Sequence variants of a minibinder against a Rickettsia PIN domain-containing protein

Target, a PIN domain-containing protein from Rickettsia: MKLLVLRLSKMIGIDTNILTRTFLEDDKIQGKAAQNFLKNNITSKIFIASYALLEFVWVLKVNKFTRQEIYETVINLIDNSGFIIGHQDIIISATEQYIKGKADFADYIIIAEGEVNSANKFITFDKDLVREVKNASYP

Starting minibinder, 77 residues: SEEAEYKELLRQLQSAYERVGRKYRHWKRLYDAVEGDDEEAQEIRRAYRVYAGLYRLLDIQVTGLEAVLAAEEADAN

Predicted complex (target, then binder):
């Protein structure tokens, strides 16, 4: 009983900056704090909300990472057994579409979520999405 | 058991650690030799930053979990 309760209570959510500081080492003090947090909580699964992951992708884009580099980073975070990704099926679908397309990562999350919720059309001004997505069109 | 779950998690992380580690060492070698600021040089520096970041995460996870499991074995004896 005690071990089951401990296991169930051992999932910790993190915000984007825990990933950013650890991954980019762009702030010495917060980077060390983020690394110490991960080290001190290694027996816990780390939950990354889908919006935190999207924000992290935006940070990589601002730092001039290419689509291939962003794809490789995200797929390796999804494959990391110490992490739990919020809305993982949506994130996986969006990531695979992202590397094949030309639009922003957020657009593919929007499309994937719409599909899960049975949206039968997607209306956009983005010419790349209209070309790529079967049920996408201009207004 | 809890210990068996941590050992399986460690095994999975070690697999990723080896795979990412090979890519990290590849890009680090290119990064250490790269000169200039042309597009190829910038690509090498970015790829290095990708795999350095991924490797750093896995290194924390693997070494931390190894330490936890070693401590559990010492306490059991």
């Amino acid at each position: 009983m005690k071990l089951l309760v401990l296991r169930l209570s051992k999932m910790i959510g993190i915000d984007t900056n825990i990933l950013t500081r650890t991954f980019l080492e762009d702030d010495k003090i917060q980077g060390k704090a983020a690394q110490n947090f991960l080290k001190n909580n290694i027996t816990s699964k780390i939950f990354i909300a889908s919006y935190a992951l999207l924000e992290f992708v935006w940070v990589l884009k601002v730092n001039k990472f290419t689509r291939q580099e962003i794809y490789e980073t995200v797929i390796n975070l999804i494959d990391n057994s110490g992490f739990i990704i919020g809305h993982q099926d949506i994130i996986i679908s969006a990531t695979e579409q992202y590397i094949k397309g030309k639009a922003d990562f957020a657009d593919y999350i929007i499309i994937a979520e719409g599909e899960v919720n049975s949206a039968n059309k997607f209306i956009t001004f983005d010419k790349d999405l209209v070309r790529e997505v079967k049920n996408a069109s201009y207004p | 058991s809890e210990e068996a779950e941590y050992k399986e998690l460690l095994r999975q992380l070690q697999s990723a650690y080896e795979r990412v580690g090979r890519k990290y060492r590849h890009w680090k070698r290119l990064y250490d030799a790269v000169e200039g600021d042309d597009e190829e040089a910038q690509e090498i520096r970015r790829a290095y930053r990708v795999y350095a970041g991924l490797y750093r995460l896995l290194d924390i996870q693997v070494t931390g979990l190894e330490a936890v499991l070693a401590a559990e074995e010492a306490d059991a004896n």

The site was mostly helical. The binder's second helix ran from target F65 and the acidic E69 and E72, past target T22 and F23, to target K39, I42 and T43. Its first helix met target N76, D79 and S81. All structures and outcomes were computed, and none was tested by experiment. Each round was compared with the parent, the best design up to that point. Residues below belong to the binder unless assigned to the target.

In round 1, A47→W gave a better predicted interface than the starting design. Alanine had only grazed target E69, whereas tryptophan lay against target Q68, E69 and E72, and neighbouring Y51 also settled against that last glutamate. The broad indole probably covered the aliphatic portions of these polar side chains. This variant became the parent.

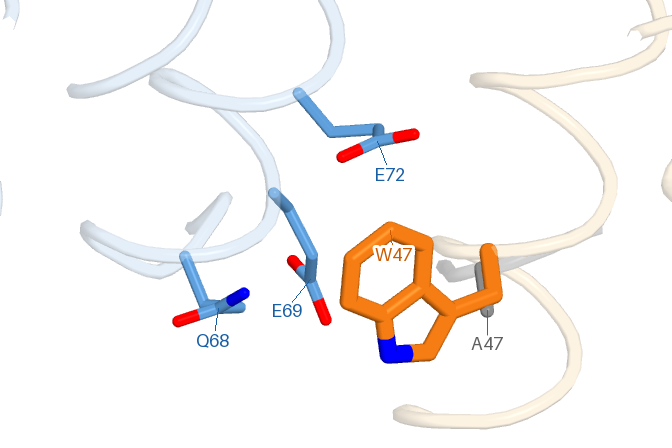
A47→W beside target Q68, E69 and E72, with the old side chain gray, the new one orange and target residues blue. Throughout, dashed lines are the polar contacts of just the one model drawn; the text counts only contacts that most of the models share.

In round 2, W47→E appeared to compromise modelled binding and was dropped. The indole's packing gave way to a carboxylate near target E72, with which Y51 lost both its hydrogen bond and its packing. Charge repulsion plausibly compounded the loss of surface.

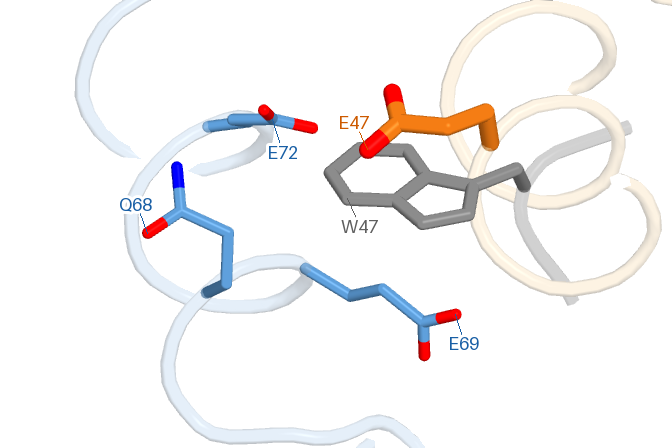
W47→E beside target Q68, E69 and E72.

In round 3, L54→R was predicted to strongly disfavor complex formation and was rejected. Arginine kept leucine's contacts with target F23 and N76 and added a salt bridge to target E72. However, Y51 lost its hold on that glutamate and R46 came away from target F65, suggesting that the long, charged side chain disturbed its neighbours.

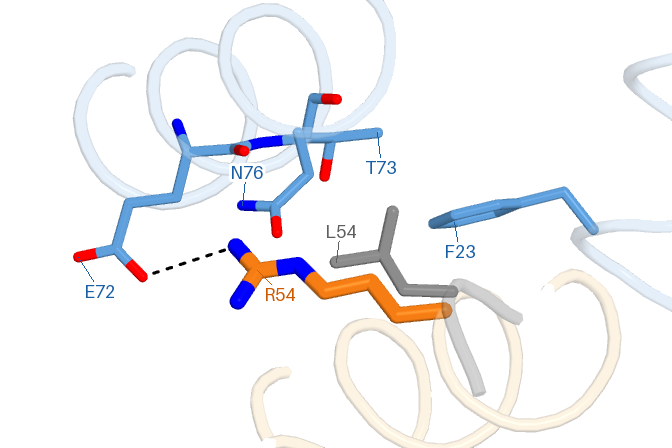
L54→R with target F23, E72, T73 and N76.

Round 4 combined V50→I, L54→P and D75→R, and the computed outcome was about flat for binding. I50 extended valine's contact with target F65 to target E69 and E72, P54 still met target F23 and N76, and position 75 stayed peripheral. R56 lost a hydrogen bond to the backbone of target T22, and I60 left target L38. Gains and losses may have cancelled, and the parent was retained.

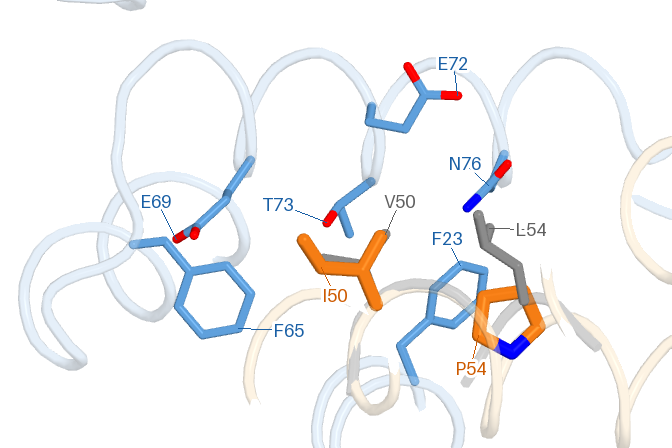
V50→I and L54→P with target F23, F65, E69, E72, T73 and N76.

In round 5, E2→I, D38→G and D75→A ranked about level with the parent in the predictions and were not kept. Position 2 exchanged a glancing contact with target R7 for packing against target L4, and Y6 gained a hydrogen bond to the backbone of target T43. Positions 38 and 75 had little or no contact before or after.

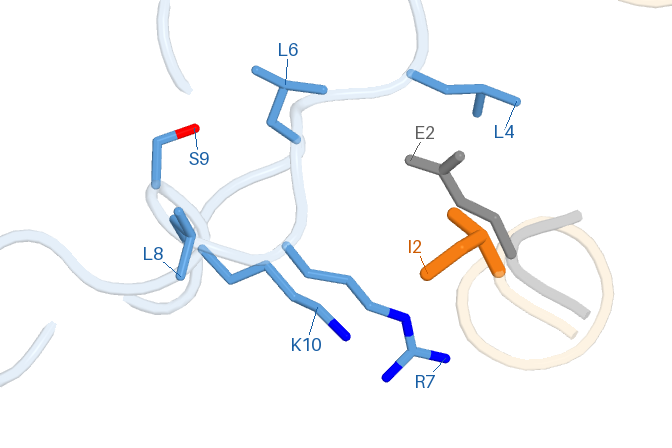
E2→I near target L4, L6, R7, L8, S9 and K10.

Introduced into the parent in round 6, W47→Q produced a loss in predicted binding. Glutamine only brushed target E69 and E72, while Y51 stopped packing against target E72 and R46 against target F65. Because even a neutral replacement fell short, the ring's surface seemed to matter in itself. W47 stayed.

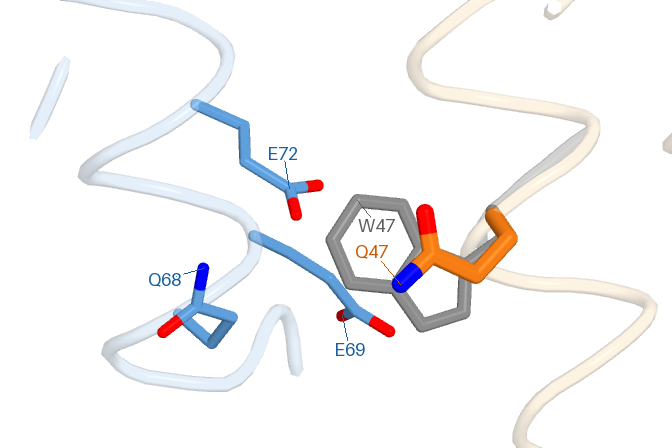
W47→Q beside target Q68, E69 and E72.

In round 7, L9→Y and L54→S gave a predicted interface roughly equal to the parent's. Tyrosine added target L8, K45 and G82 to leucine's contact with target S81. Serine gave up target F23 but hydrogen-bonded to target N76, and L57 picked up the phenylalanine. A small polar residue thus seemed tolerable at 54, at least in this pairing. Neither edit was kept.

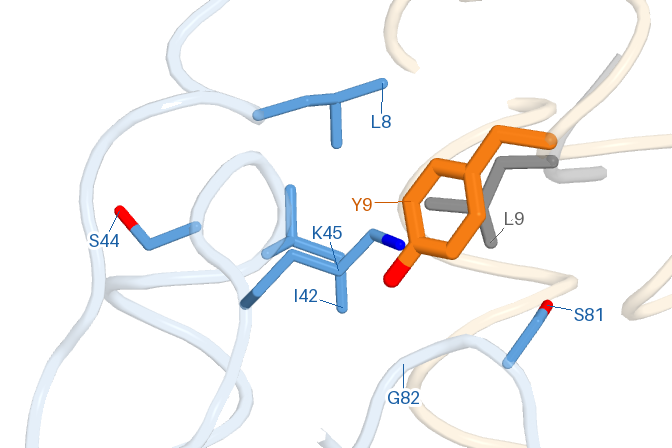
L9→Y with target L8, I42, S44, K45, S81 and G82.

In round 8, E2→Q appeared neutral for modelled binding and was set aside. Glutamate had scarcely reached target R7, and glutamine made no lasting contact, consistent with a position on the fringe of the site.

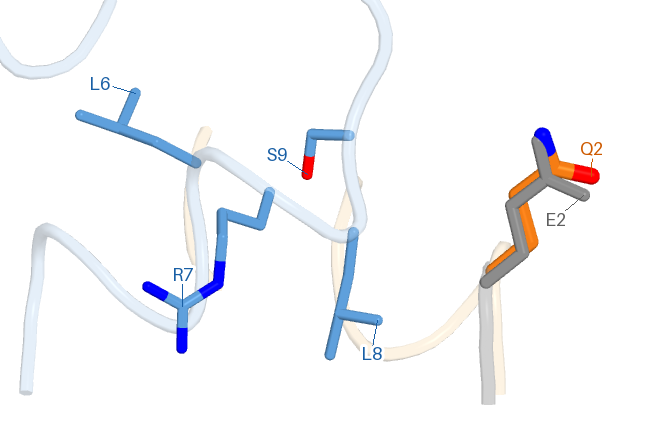
E2→Q near target L6, R7, L8 and S9.

In round 9, W47→H and R56→W were predicted to leave complex formation essentially unaffected. Histidine lost target Q68 but still lay against target E69 and hydrogen-bonded to target E72. W56 abandoned arginine's contacts with target T22, E25 and Q35, while R49 took over the salt bridge to target E25, perhaps compensating. The parent was unchanged.

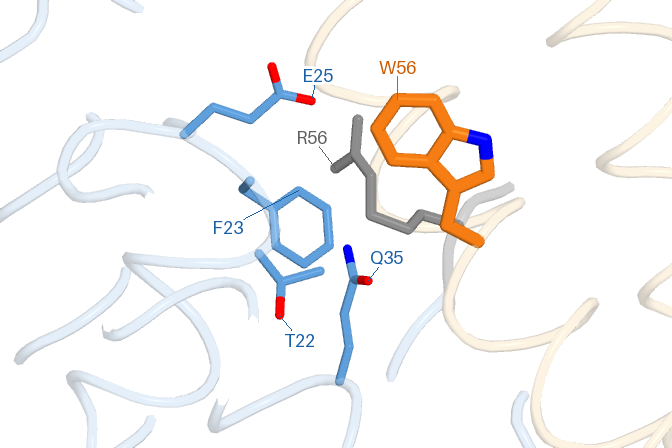
R56→W near target T22, F23, E25 and Q35.

For E72→L on the binder in round 10, computed binding was about flat. The glutamate had rested against target L4, whereas leucine found no stable partner, so that contact probably contributed little. The edit was not carried forward.

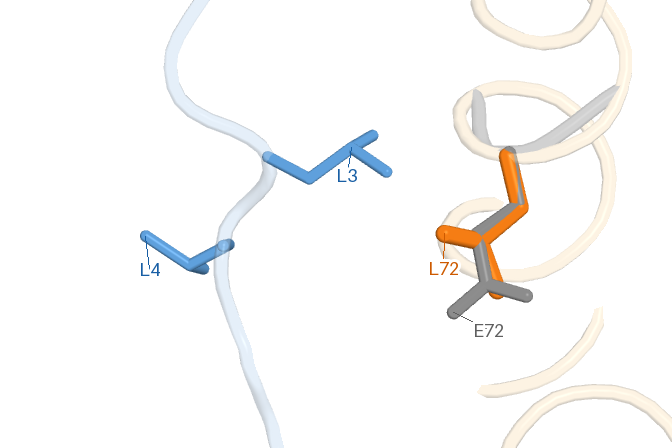
Binder E72→L near target L3 and L4.

In round 11, W47→A, L54→N and N77→D ranked below the parent in the predictions and were discarded. Alanine forfeited the packing across target Q68, E69 and E72. N54 retained target F23 and hydrogen-bonded to target T73 and N76, while position 77 remained out of contact. Reversing round 1 could explain the decline, although the edits were not separated.

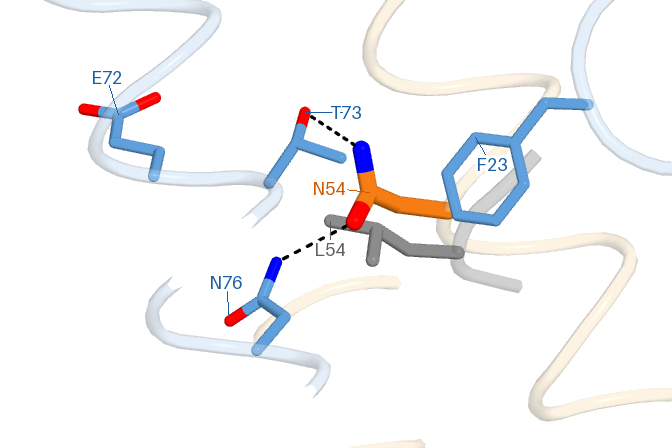
L54→N with target F23, E72, T73 and N76.

Introduced together in round 12, Y51→W and G64→A produced a gain in predicted binding. W51 gave up tyrosine's hydrogen bond to target E72 but lay across both target E72 and N76. Glycine had hardly reached target I42, whereas A64 fitted against target K39 and I42. L65 also engaged target I42, and E5 formed a salt bridge with target R7. Added nonpolar surface and alanine's helix preference may both have helped, but neither edit could be credited alone. Both entered the parent.

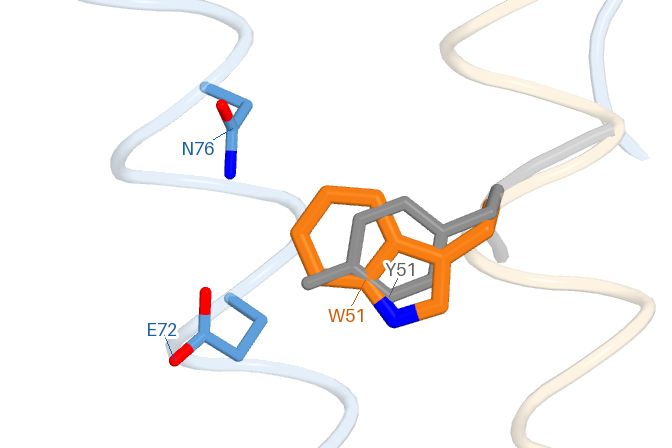
Y51→W beside target E72 and N76.

In round 13, L9→Y alone gave a predicted interface much like the parent's. Tyrosine kept target S81 and added target L8 and G82, but extra contact at this edge apparently brought little. L9 was retained.

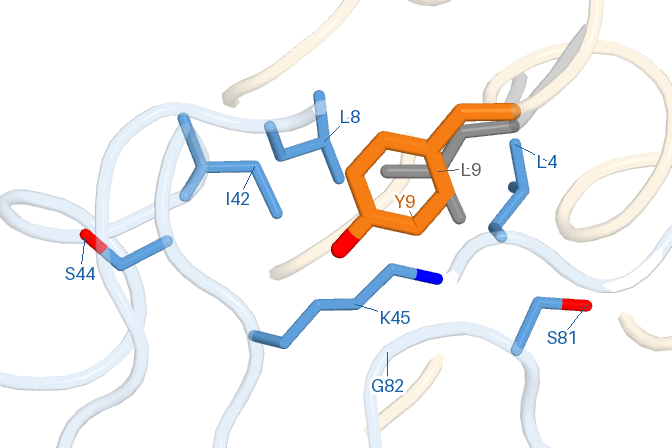
L9→Y with target L4, L8, I42, S44, K45, S81 and G82.

In round 14, R56→L, L57→I and E72→M appeared to boost modelled binding, and all were carried forward. L56 rested against target Q35, surrendering arginine's salt bridge to target E25 and its hydrogen bonds to the backbone of target T22 and F23. I57 added target F23 to leucine's contacts with target T22 and F83. Position 72 stayed unengaged, and E43 came close to the like-charged target E69. Closer hydrophobic packing may have outweighed the lost polar bonds, though each edit's share was unresolved.

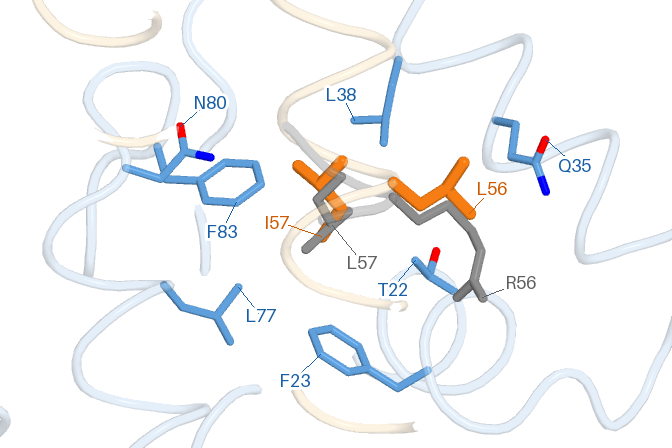
R56→L and L57→I with target T22, F23, Q35, L38, L77, N80 and F83.

In round 15, A16→I, V50→G and G53→N were predicted to strongly disfavor complex formation and were rejected. Replacing residues that had made only faint contact, I16 met target N76 and D79, and N53 lay against target F23 and hydrogen-bonded to its backbone. However, G50 lost valine's packing against target F65 and E69, and L54 left target L77. A cavity and a less stable helix at 50 were plausible causes, as was crowding at 16 or 53.

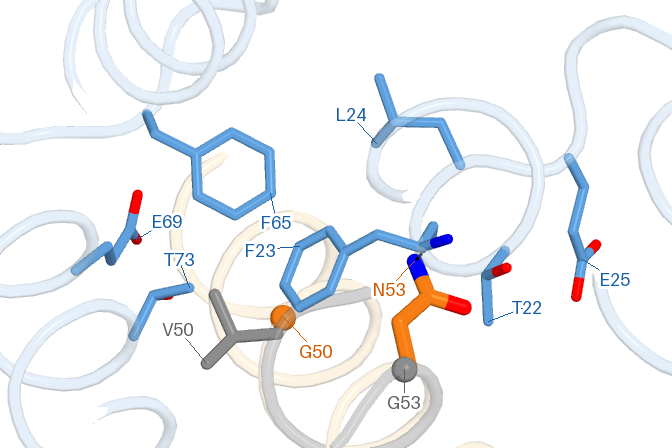
V50→G and G53→N with target T22, F23, L24, E25, F65, E69 and T73.

For L65→P in round 16, the computed outcome was negative for binding. Proline lost leucine's contact with target I42, A64 parted from target K39, and both Y6 and V68 left target T43. Proline lacks the amide hydrogen that a helix uses, so local distortion could explain these wider losses. L65 stayed.

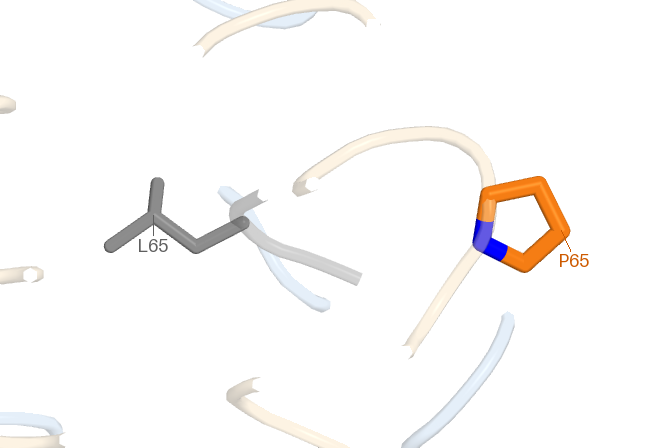
L65→P, with the old binder laid onto the new pose and no target residue near enough to draw.

In round 17, W47→Y and A64→E ranked below the parent in the predictions and were not kept. Tyrosine held target E69 but lost target Q68 and E72. E64 met target K39 and I42 as alanine had, without gaining a salt bridge. The smaller ring, a charge beside the target's isoleucine, or both may have been responsible.

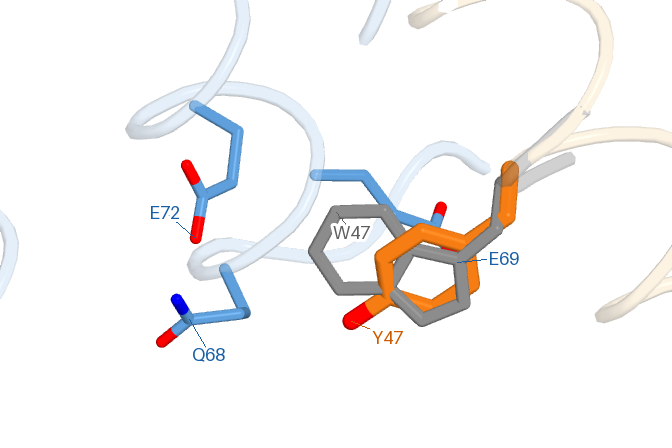
W47→Y beside target Q68, E69 and E72.

The best design was the parent established in round 14, carrying A47→W, Y51→W, R56→L, L57→I, G64→A and E72→M. It ranked far above the starting design, and its interface was predicted with confidence.

Final sequence: SEEAEYKELLRQLQSAYERVGRKYRHWKRLYDAVEGDDEEAQEIRRWYRVWAGLYLILDIQVTALEAVLAAMEADAN

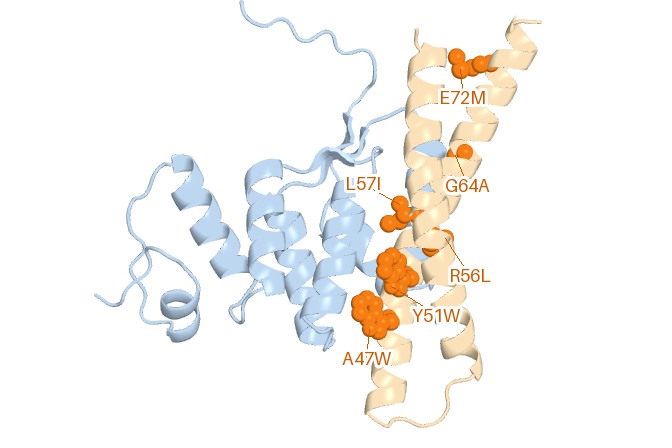
The final complex, with the target pale blue, the binder pale orange and side chains that differ from the start as orange spheres.

Overall, the predictions favored a largely nonpolar face on the second helix, even opposite polar target residues. Tryptophan at 47, covering target Q68, E69 and E72, had the clearest support. W51 with A64, and L56 with I57 and the noncontacting M72, were favored as groups. Aliphatic side chains filled out the face: V50 against target F65, L54 and I57 around target F23, L56 and I60 at target Q35, and A64, L65 and V68 along target I42 and T43. Polar anchors, never varied here, joined Q12 to target S81, R19 to target D79, R46 to target E69, R49 to target E25 and Q61 to target N80.

The predictions disfavored alanine, glutamate or glutamine at 47, proline at 65 and especially arginine at 54, although smaller residues at 54 were tolerated in some combinations. They also weighed against Y47 with E64, and heavily against G50 with I16 and N53. Edits at the peripheral positions 2, 9 and 72 made little predicted difference on their own.